Scientist: The target is a YolD-like family protein from Paenibacillus: MNKLPNDRGNRKWTSLFIPEHRERLQEWILAQDDIPRPILGTDQLDELNYAIHQHLQDHQPVTISYYKNKRIQRLRGILHSCDPHARVLVVYDIDYEPVRIQLADILSIAP

The starting minibinder is: QEEEEEEEEELERIFSAALERGGVRNAVYQFLFLRQYRPSPLAKRVFRRVLRERAGVSPDEALRLVVRARLAQ

The predicted pose of the binder on its target:
Amino acid sequence: MNKLPNDRGNRKWTSLFIPEHRERLQEWILAQDDIPRPILGTDQLDELNYAIHQHLQDHQPVTISYYKNKRIQRLRGILHSCDPHARVLVVYDIDYEPVRIQLADILSIAP
Amino acid sequence: QEEEEEEEEELERIFSAALERGGVRNAVYQFLFLRQYRPSPLAKRVFRRVLRERAGVSPDEALRLVVRARLAQ
């Protein structure tokens, strides 16, 4: 996991530090918000599988964390259906919109 | 904007009347099928507000009802 530079916020010590350099540093820092794909252990995967089957049946509202676009995304909604061949979970979010989440991208499911 | 305010008032009347005539299930039906396509962000806000304020239905329960209606499709 990348660290942000250990910067004391001291760019103000030089007025000759060109503004374009400061903007490029800020862009580089913002790109560091990306994270590598988390790796789940076997027990975590078993818990997810159990939770998916349970909540497909009881339609209890849940919060789902999943990996997309190099970031952790969060969604509150209700599991609607699962396509095991496409390996996709269909979840309806708080705005009543279907969201399709790859099963492999799911990190956690909690009420 | 005055057009959005008029639409909001109309939507509130529609969902409230549906609730009075056929309960929460009828309000869900009107929300899902009142417009030919997807409900607008405005319709979603009004639907949520009417169910909460007039029927005591929480946002989570409203979502459950919407999902169950979609499954019956």

Colleague: All structures and binding outcomes here are computed predictions, not measurements.

Scientist: What does R48K/A62M do to the binder? Arg48 bonds to the target's Ile94 backbone and pairs with Asp95, while Ala62 grazes target Tyr96.

Colleague: It ranks far better and becomes the working design. Lys48 keeps both polar links and adds packing against target Tyr96, which Met62 only brushes. That packing may help, but neighboring contacts also shift, and neither replacement can take sole credit.

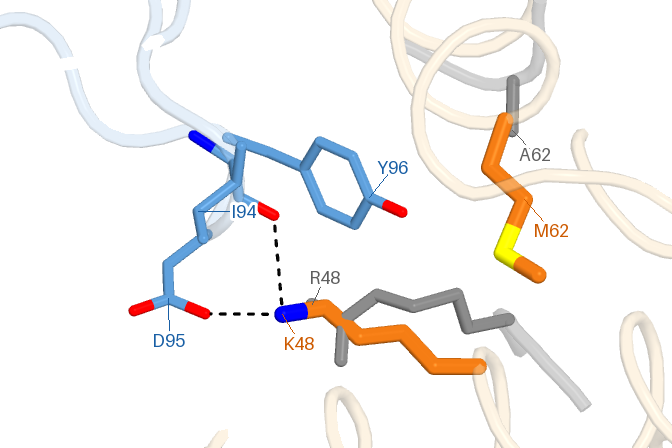
R48K/A62M beside target Ile94, Asp95 and Tyr96, with old side chains gray, new ones orange and target residues blue. Here and below, any dashes link polar atoms that lie close in one sampled model; the text counts only contacts that most of the models share.

Scientist: And K44V/A69V? Lys44 hydrogen-bonds to the target's Asp95 backbone and forms a salt bridge with Glu97; Ala69 has no lasting contact.

Colleague: The predicted effect is negative. Val44 still rests against target Asp95 but cannot make either polar link. Binder Arg35 takes over from Arg38 at target Glu97, apparently without making up the loss.

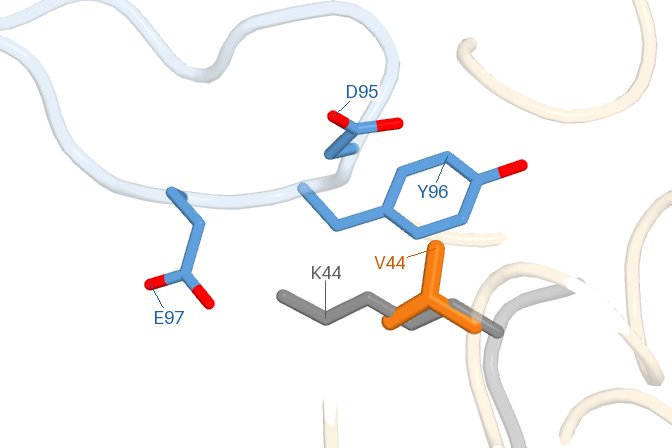
K44V beside target Asp95, Tyr96 and Glu97.

Scientist: What about K44V/R52S, where the accompanying position, Arg52, lies outside the interface?

Colleague: This variant ranks worse too. Val44 keeps only its packing on target Asp95, and binder Arg38 again loses its salt bridge as Arg35 moves in. The shared removal of lysine is the likely cause.

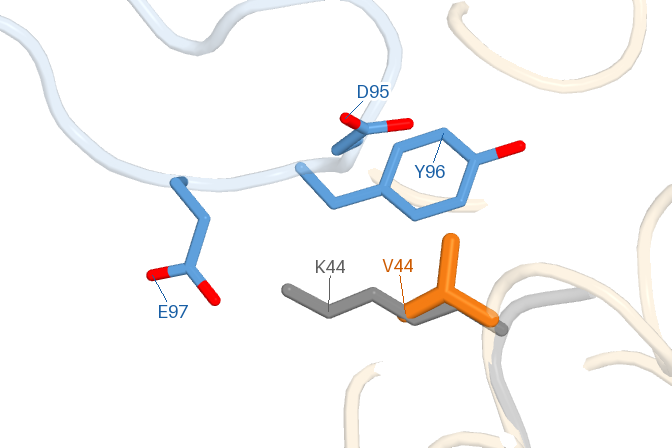
K44V with target Asp95, Tyr96 and Glu97.

Scientist: K44T/R64Q changes that lysine along with Arg64, which hydrogen-bonds to target Gln60 and lies against Pro61 and Ile78. What follows?

Colleague: It is expected to hurt greatly, and no reliable binding arrangement emerges. Two shorter, neutral side chains may be unable to maintain the links on either side of the site.

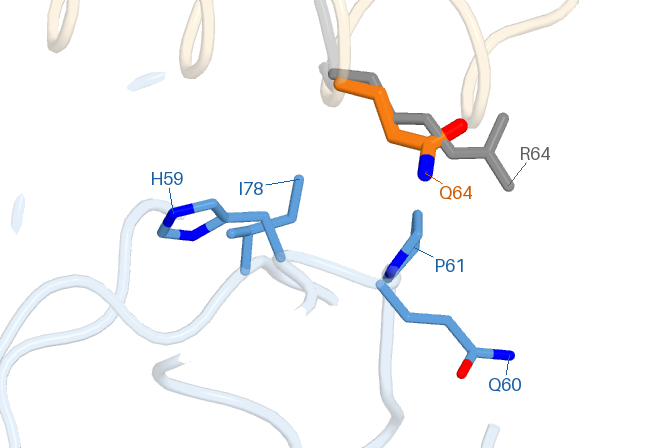
R64Q near target Gln60, Pro61 and Ile78.

Scientist: How about K44Y/L71Y? Lys44 holds target Asp95 and Glu97, and Leu71 touches target His59 and His80.

Colleague: The calculation strongly disfavors it and leaves the binder's placement uncertain. Tyrosine lacks the charge for lysine's salt bridge, though extra bulk at 71 could also matter.

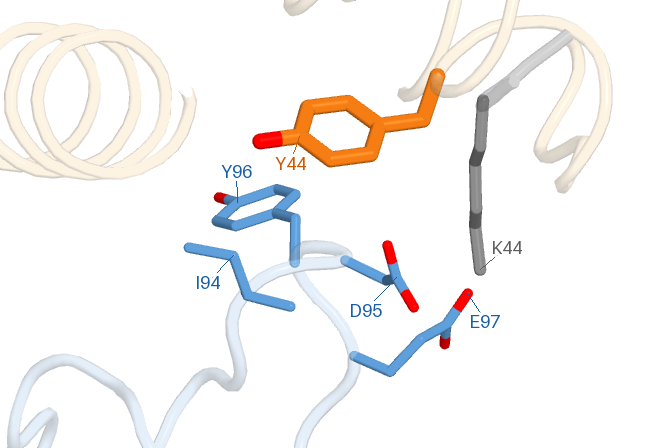
K44Y near target Asp95, Tyr96 and Glu97.

Scientist: And R38E/L63V? Arg38, in a loop, pairs with target Glu97; Leu63 sits against target Gly77, Ile78 and Tyr96.

Colleague: It ranks far worse, with no dependable contacts to inspect. Glutamate probably repels target Glu97, and valine may be too short to fill leucine's place.

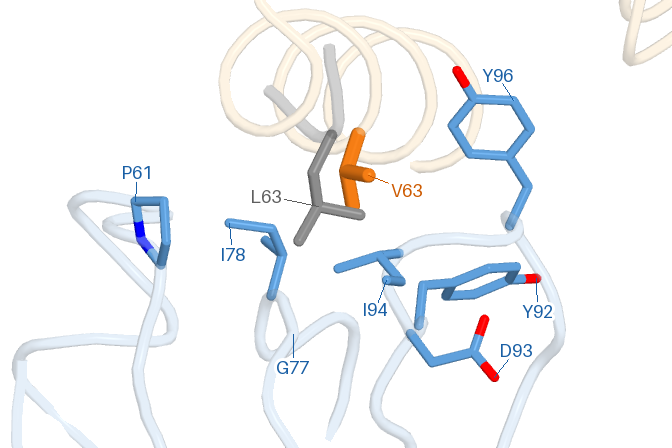
L63V among target Gly77, Ile78 and Tyr96.

Scientist: What does K48S/R64Y do? Lys48 engages target Ile94, Asp95 and Tyr96, and Arg64 meets target Gln60, Pro61 and Ile78.

Colleague: It is predicted to destabilize the complex severely, leaving the geometry unresolved. Serine lacks lysine's reach and charge, while a rigid ring may substitute poorly for flexible arginine.

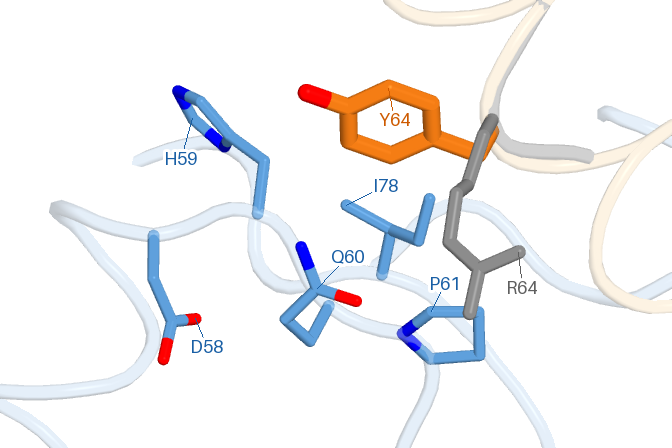
R64Y, overlaid on the earlier pose, near target Gln60, Pro61 and Ile78.

Scientist: R64F/V66L alters the same arginine plus Val66, which leans on target Tyr96. How does it fare?

Colleague: The predicted effect is strongly negative, and the binder has no trustworthy position. Both new side chains are hydrophobic, so greasiness alone seems insufficient here.

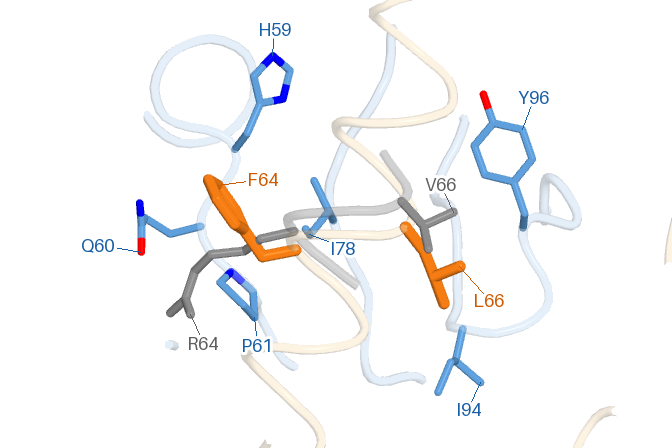
R64F/V66L beside target Pro61, Ile78 and Tyr96.

Scientist: What about K44R/D60A? Lys44 pairs with target Glu97, while Asp60 pairs with target Arg76 and touches Pro61.

Colleague: That ranks far worse. Arg44 keeps the backbone bond to target Asp95 and reaches Tyr96, but makes no bridge to Glu97. Ala60 only skims target Pro61 and Ile78. Losing two salt bridges plausibly outweighs the added packing.

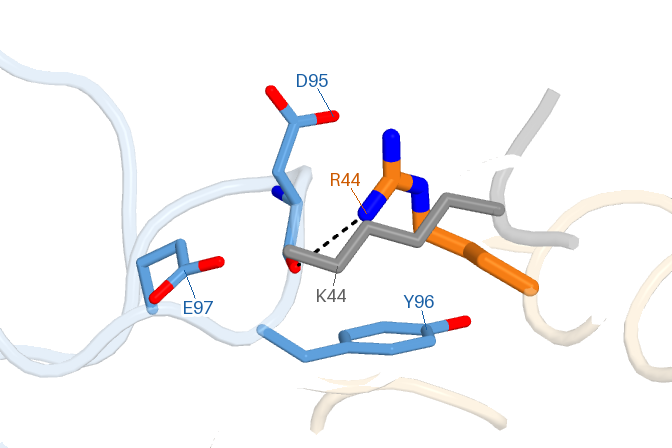
K44R beside target Asp95, Tyr96 and Glu97.

Scientist: And R38H/V66W, at the positions touching target Glu97 and Tyr96, respectively?

Colleague: It is expected to hurt substantially. Trp66 spans target Tyr92 and Tyr96, but binder Val67 loses its contact with that Tyr92. His38 lets go of target Glu97, although binder Arg35 steps in. The large ring may merely displace existing packing.

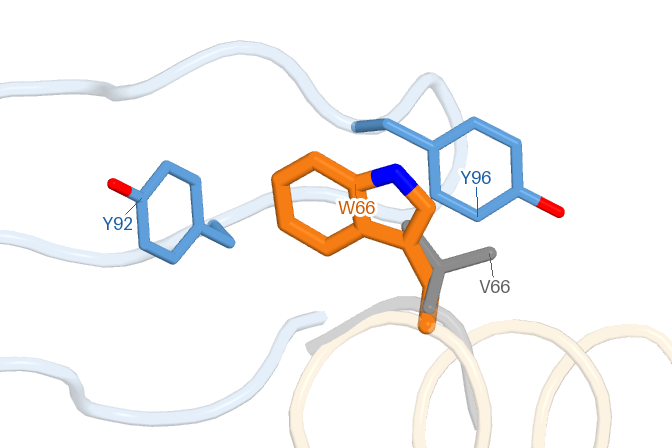
V66W with target Tyr92 and Tyr96.

Scientist: K48R/L63Y restores arginine beside target Asp95 and changes the leucine facing target Gly77, Ile78 and Tyr96. What happens?

Colleague: It is heavily disfavored, with no convincing docked arrangement. Arg48 is accommodated in the starting design, so I suspect crowding by Tyr63, though the reversal may contribute.

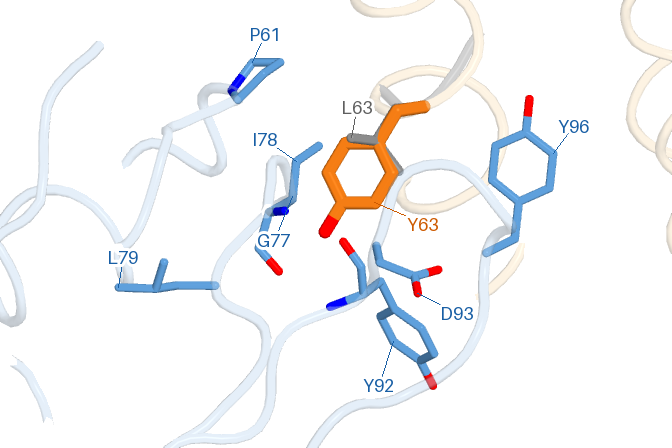
L63Y, overlaid on the earlier pose, among target Gly77, Ile78 and Tyr96.

Scientist: How does L19F/R64T compare? Leu19 has no regular partner on the target; Arg64 meets target Gln60, Pro61 and Ile78.

Colleague: It ranks much worse. Phe19 stays off the interface, Thr64 scarcely reaches target Pro61 and Ile78, and binder Arg38 loses its salt bridge. Threonine is probably too short for this surface.

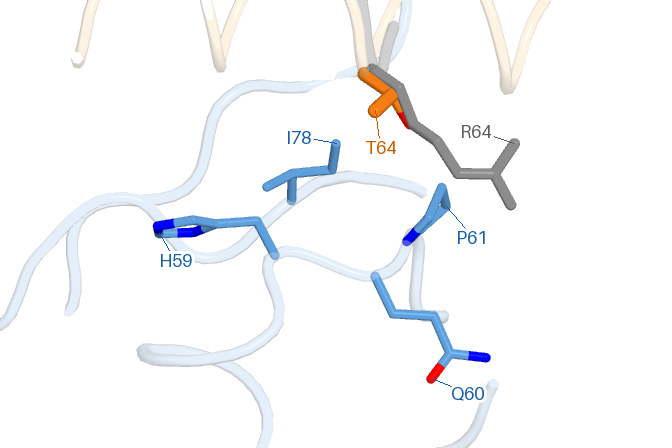
R64T near target Gln60, Pro61 and Ile78.

Scientist: And R64W/V66W, replacing that arginine and the valine against target Tyr96?

Colleague: Marked destabilization is predicted, and the new contacts cannot be assigned reliably. Two bulky indole rings may keep the binder's fourth helix from settling against the target.

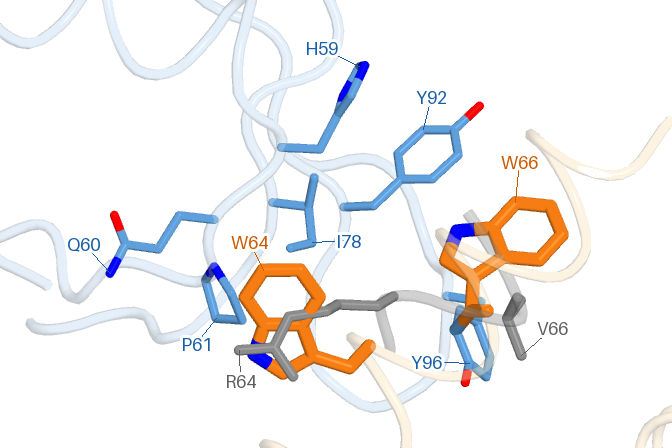
R64W/V66W beside target Pro61, Ile78, Tyr92 and Tyr96.

Scientist: What about S16A/Y37E? Neither Ser16, in the binder's first helix, nor Tyr37, in a loop, steadily touches the target.

Colleague: It ranks better and is carried forward as the working design. Neither new residue engages the target, so contacts don't explain the gain. Alanine's preference for helices might play a part.

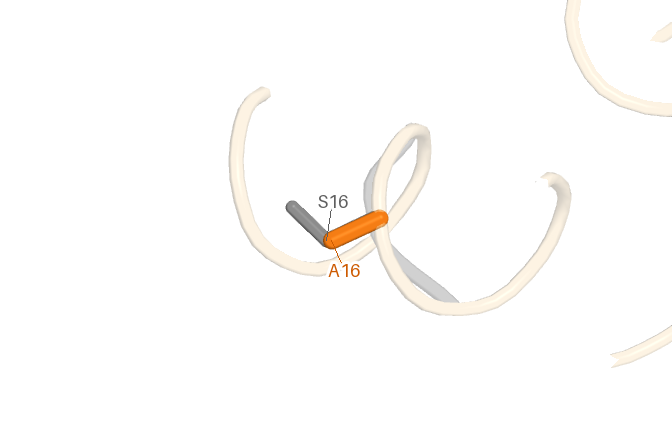
S16A, with no target residue close enough to draw.

Scientist: From there, what does L34I/R64E do? Leu34 is off the interface, and Arg64 now simply rests on target Pro61 and Ile78.

Colleague: The predicted effect is negative. Ile34 gains no contact, Glu64 preserves the packing, and binder Leu71 picks up target His80. Those contacts offer no explanation, though the charge reversal might.

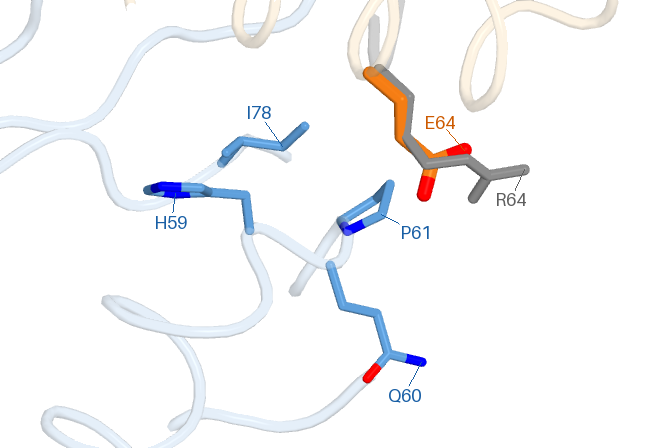
R64E beside target Pro61 and Ile78.

Scientist: And L63Y/L71H? Leu63 lies against target Gly77, Ile78 and Tyr96, and Leu71 against target His59.

Colleague: This variant ranks far worse, without a credible binding mode. Both variants containing Tyr63 behave this way, suggesting limited room there, although neither isolates it.

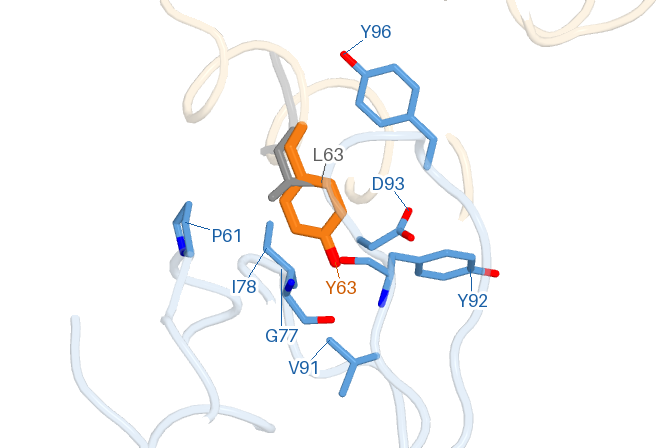
L63Y, overlaid on the earlier pose, near target Gly77, Ile78 and Tyr96.

Scientist: R38H/R64E replaces the arginine paired with target Glu97 and the one on target Pro61 and Ile78. What is the outcome?

Colleague: It is expected to hurt. His38 only brushes target Glu97, while Glu64 keeps its packing. Binder Arg68 gains a bond to the target's Asp58 backbone and Leu71 meets target His80, but these apparently cannot offset losing the arginines.

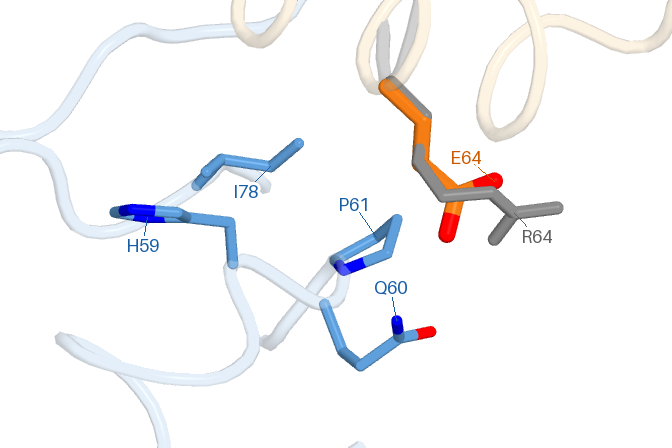
R64E near target His59, Gln60, Pro61 and Ile78.

Scientist: What if that replacement at 64 joins one at the lysine holding target Asp95 and Glu97, in K44V/R64E?

Colleague: The calculation strongly disfavors it, and the binder's placement is unclear. Each replacement appears in other disfavored variants, so their costs may add up.

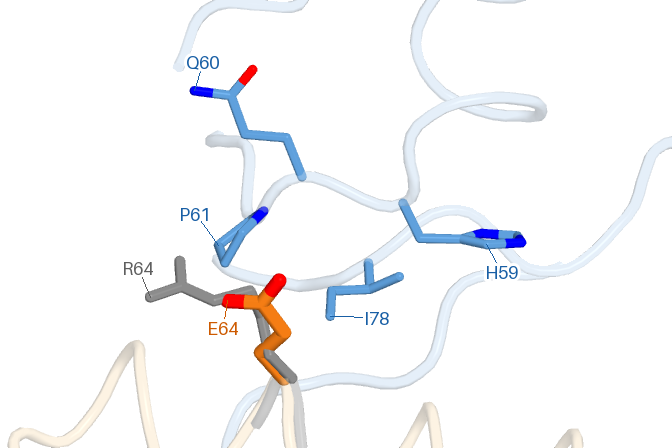
R64E with target Gln60, Pro61 and Ile78.

Scientist: And E8Q/A69V, at two helical positions without lasting target contacts?

Colleague: The predicted effect is about neutral, so the working design stays. Gln8 and Val69 also remain off the interface, which probably explains the tolerance.

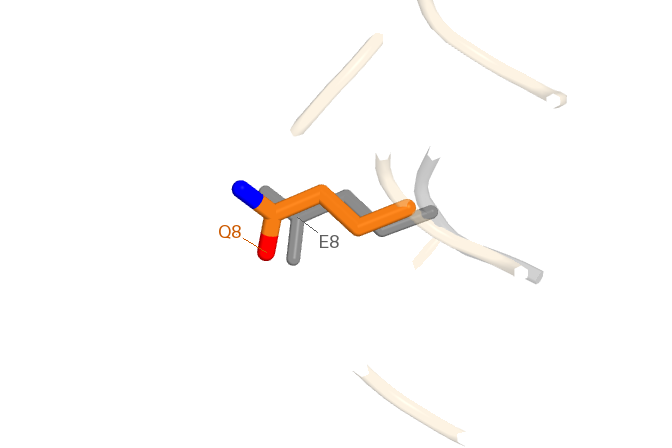
E8Q, with no target residue near enough to show.

Scientist: Which design ranks best overall?

Colleague: The one carrying S16A/Y37E/R48K/A62M, which ranks far better than the start and has a confidently predicted interface: QEEEEEEEEELERIFAAALERGGVRNAVYQFLFLRQERPSPLAKRVFKRVLRERAGVSPDEMLRLVVRARLAQ

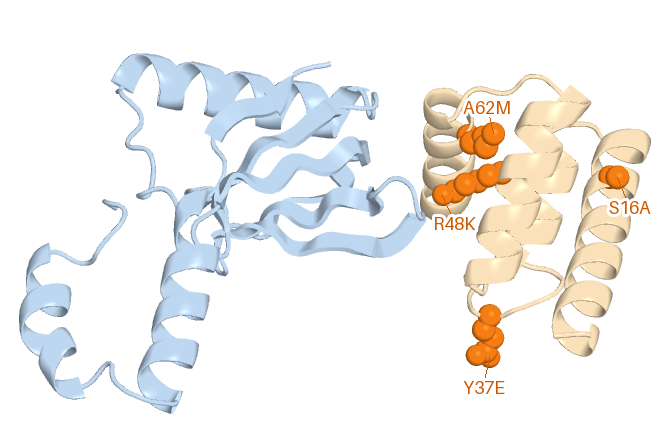
The final complex, with the target pale blue, the binder pale orange and side chains differing from the start as orange spheres.

Scientist: So what does this target want from a binder?

Colleague: The predictions favor a snug hydrophobic center flanked by matching charges. Binder Phe31, Phe47, Lys48, Leu63 and Val66 surround target Tyr96. Binder Leu63, Arg64 and Val67 cover target Ile78, and binder Leu71 meets target His59. Around these, the favored salt bridges join binder Arg38 and Lys44 to target Glu97, Lys48 to target Asp95, and Asp60 to target Arg76.

On the binder, that means keeping those charges, leucine at 63, compact valine at 66 and a long, flexible arginine at 64. The predictions argue against aromatic rings at 44, 63, 64 or 66, and against shortening the charged side chains. Since the replacements come in pairs, each single-position preference remains an inference.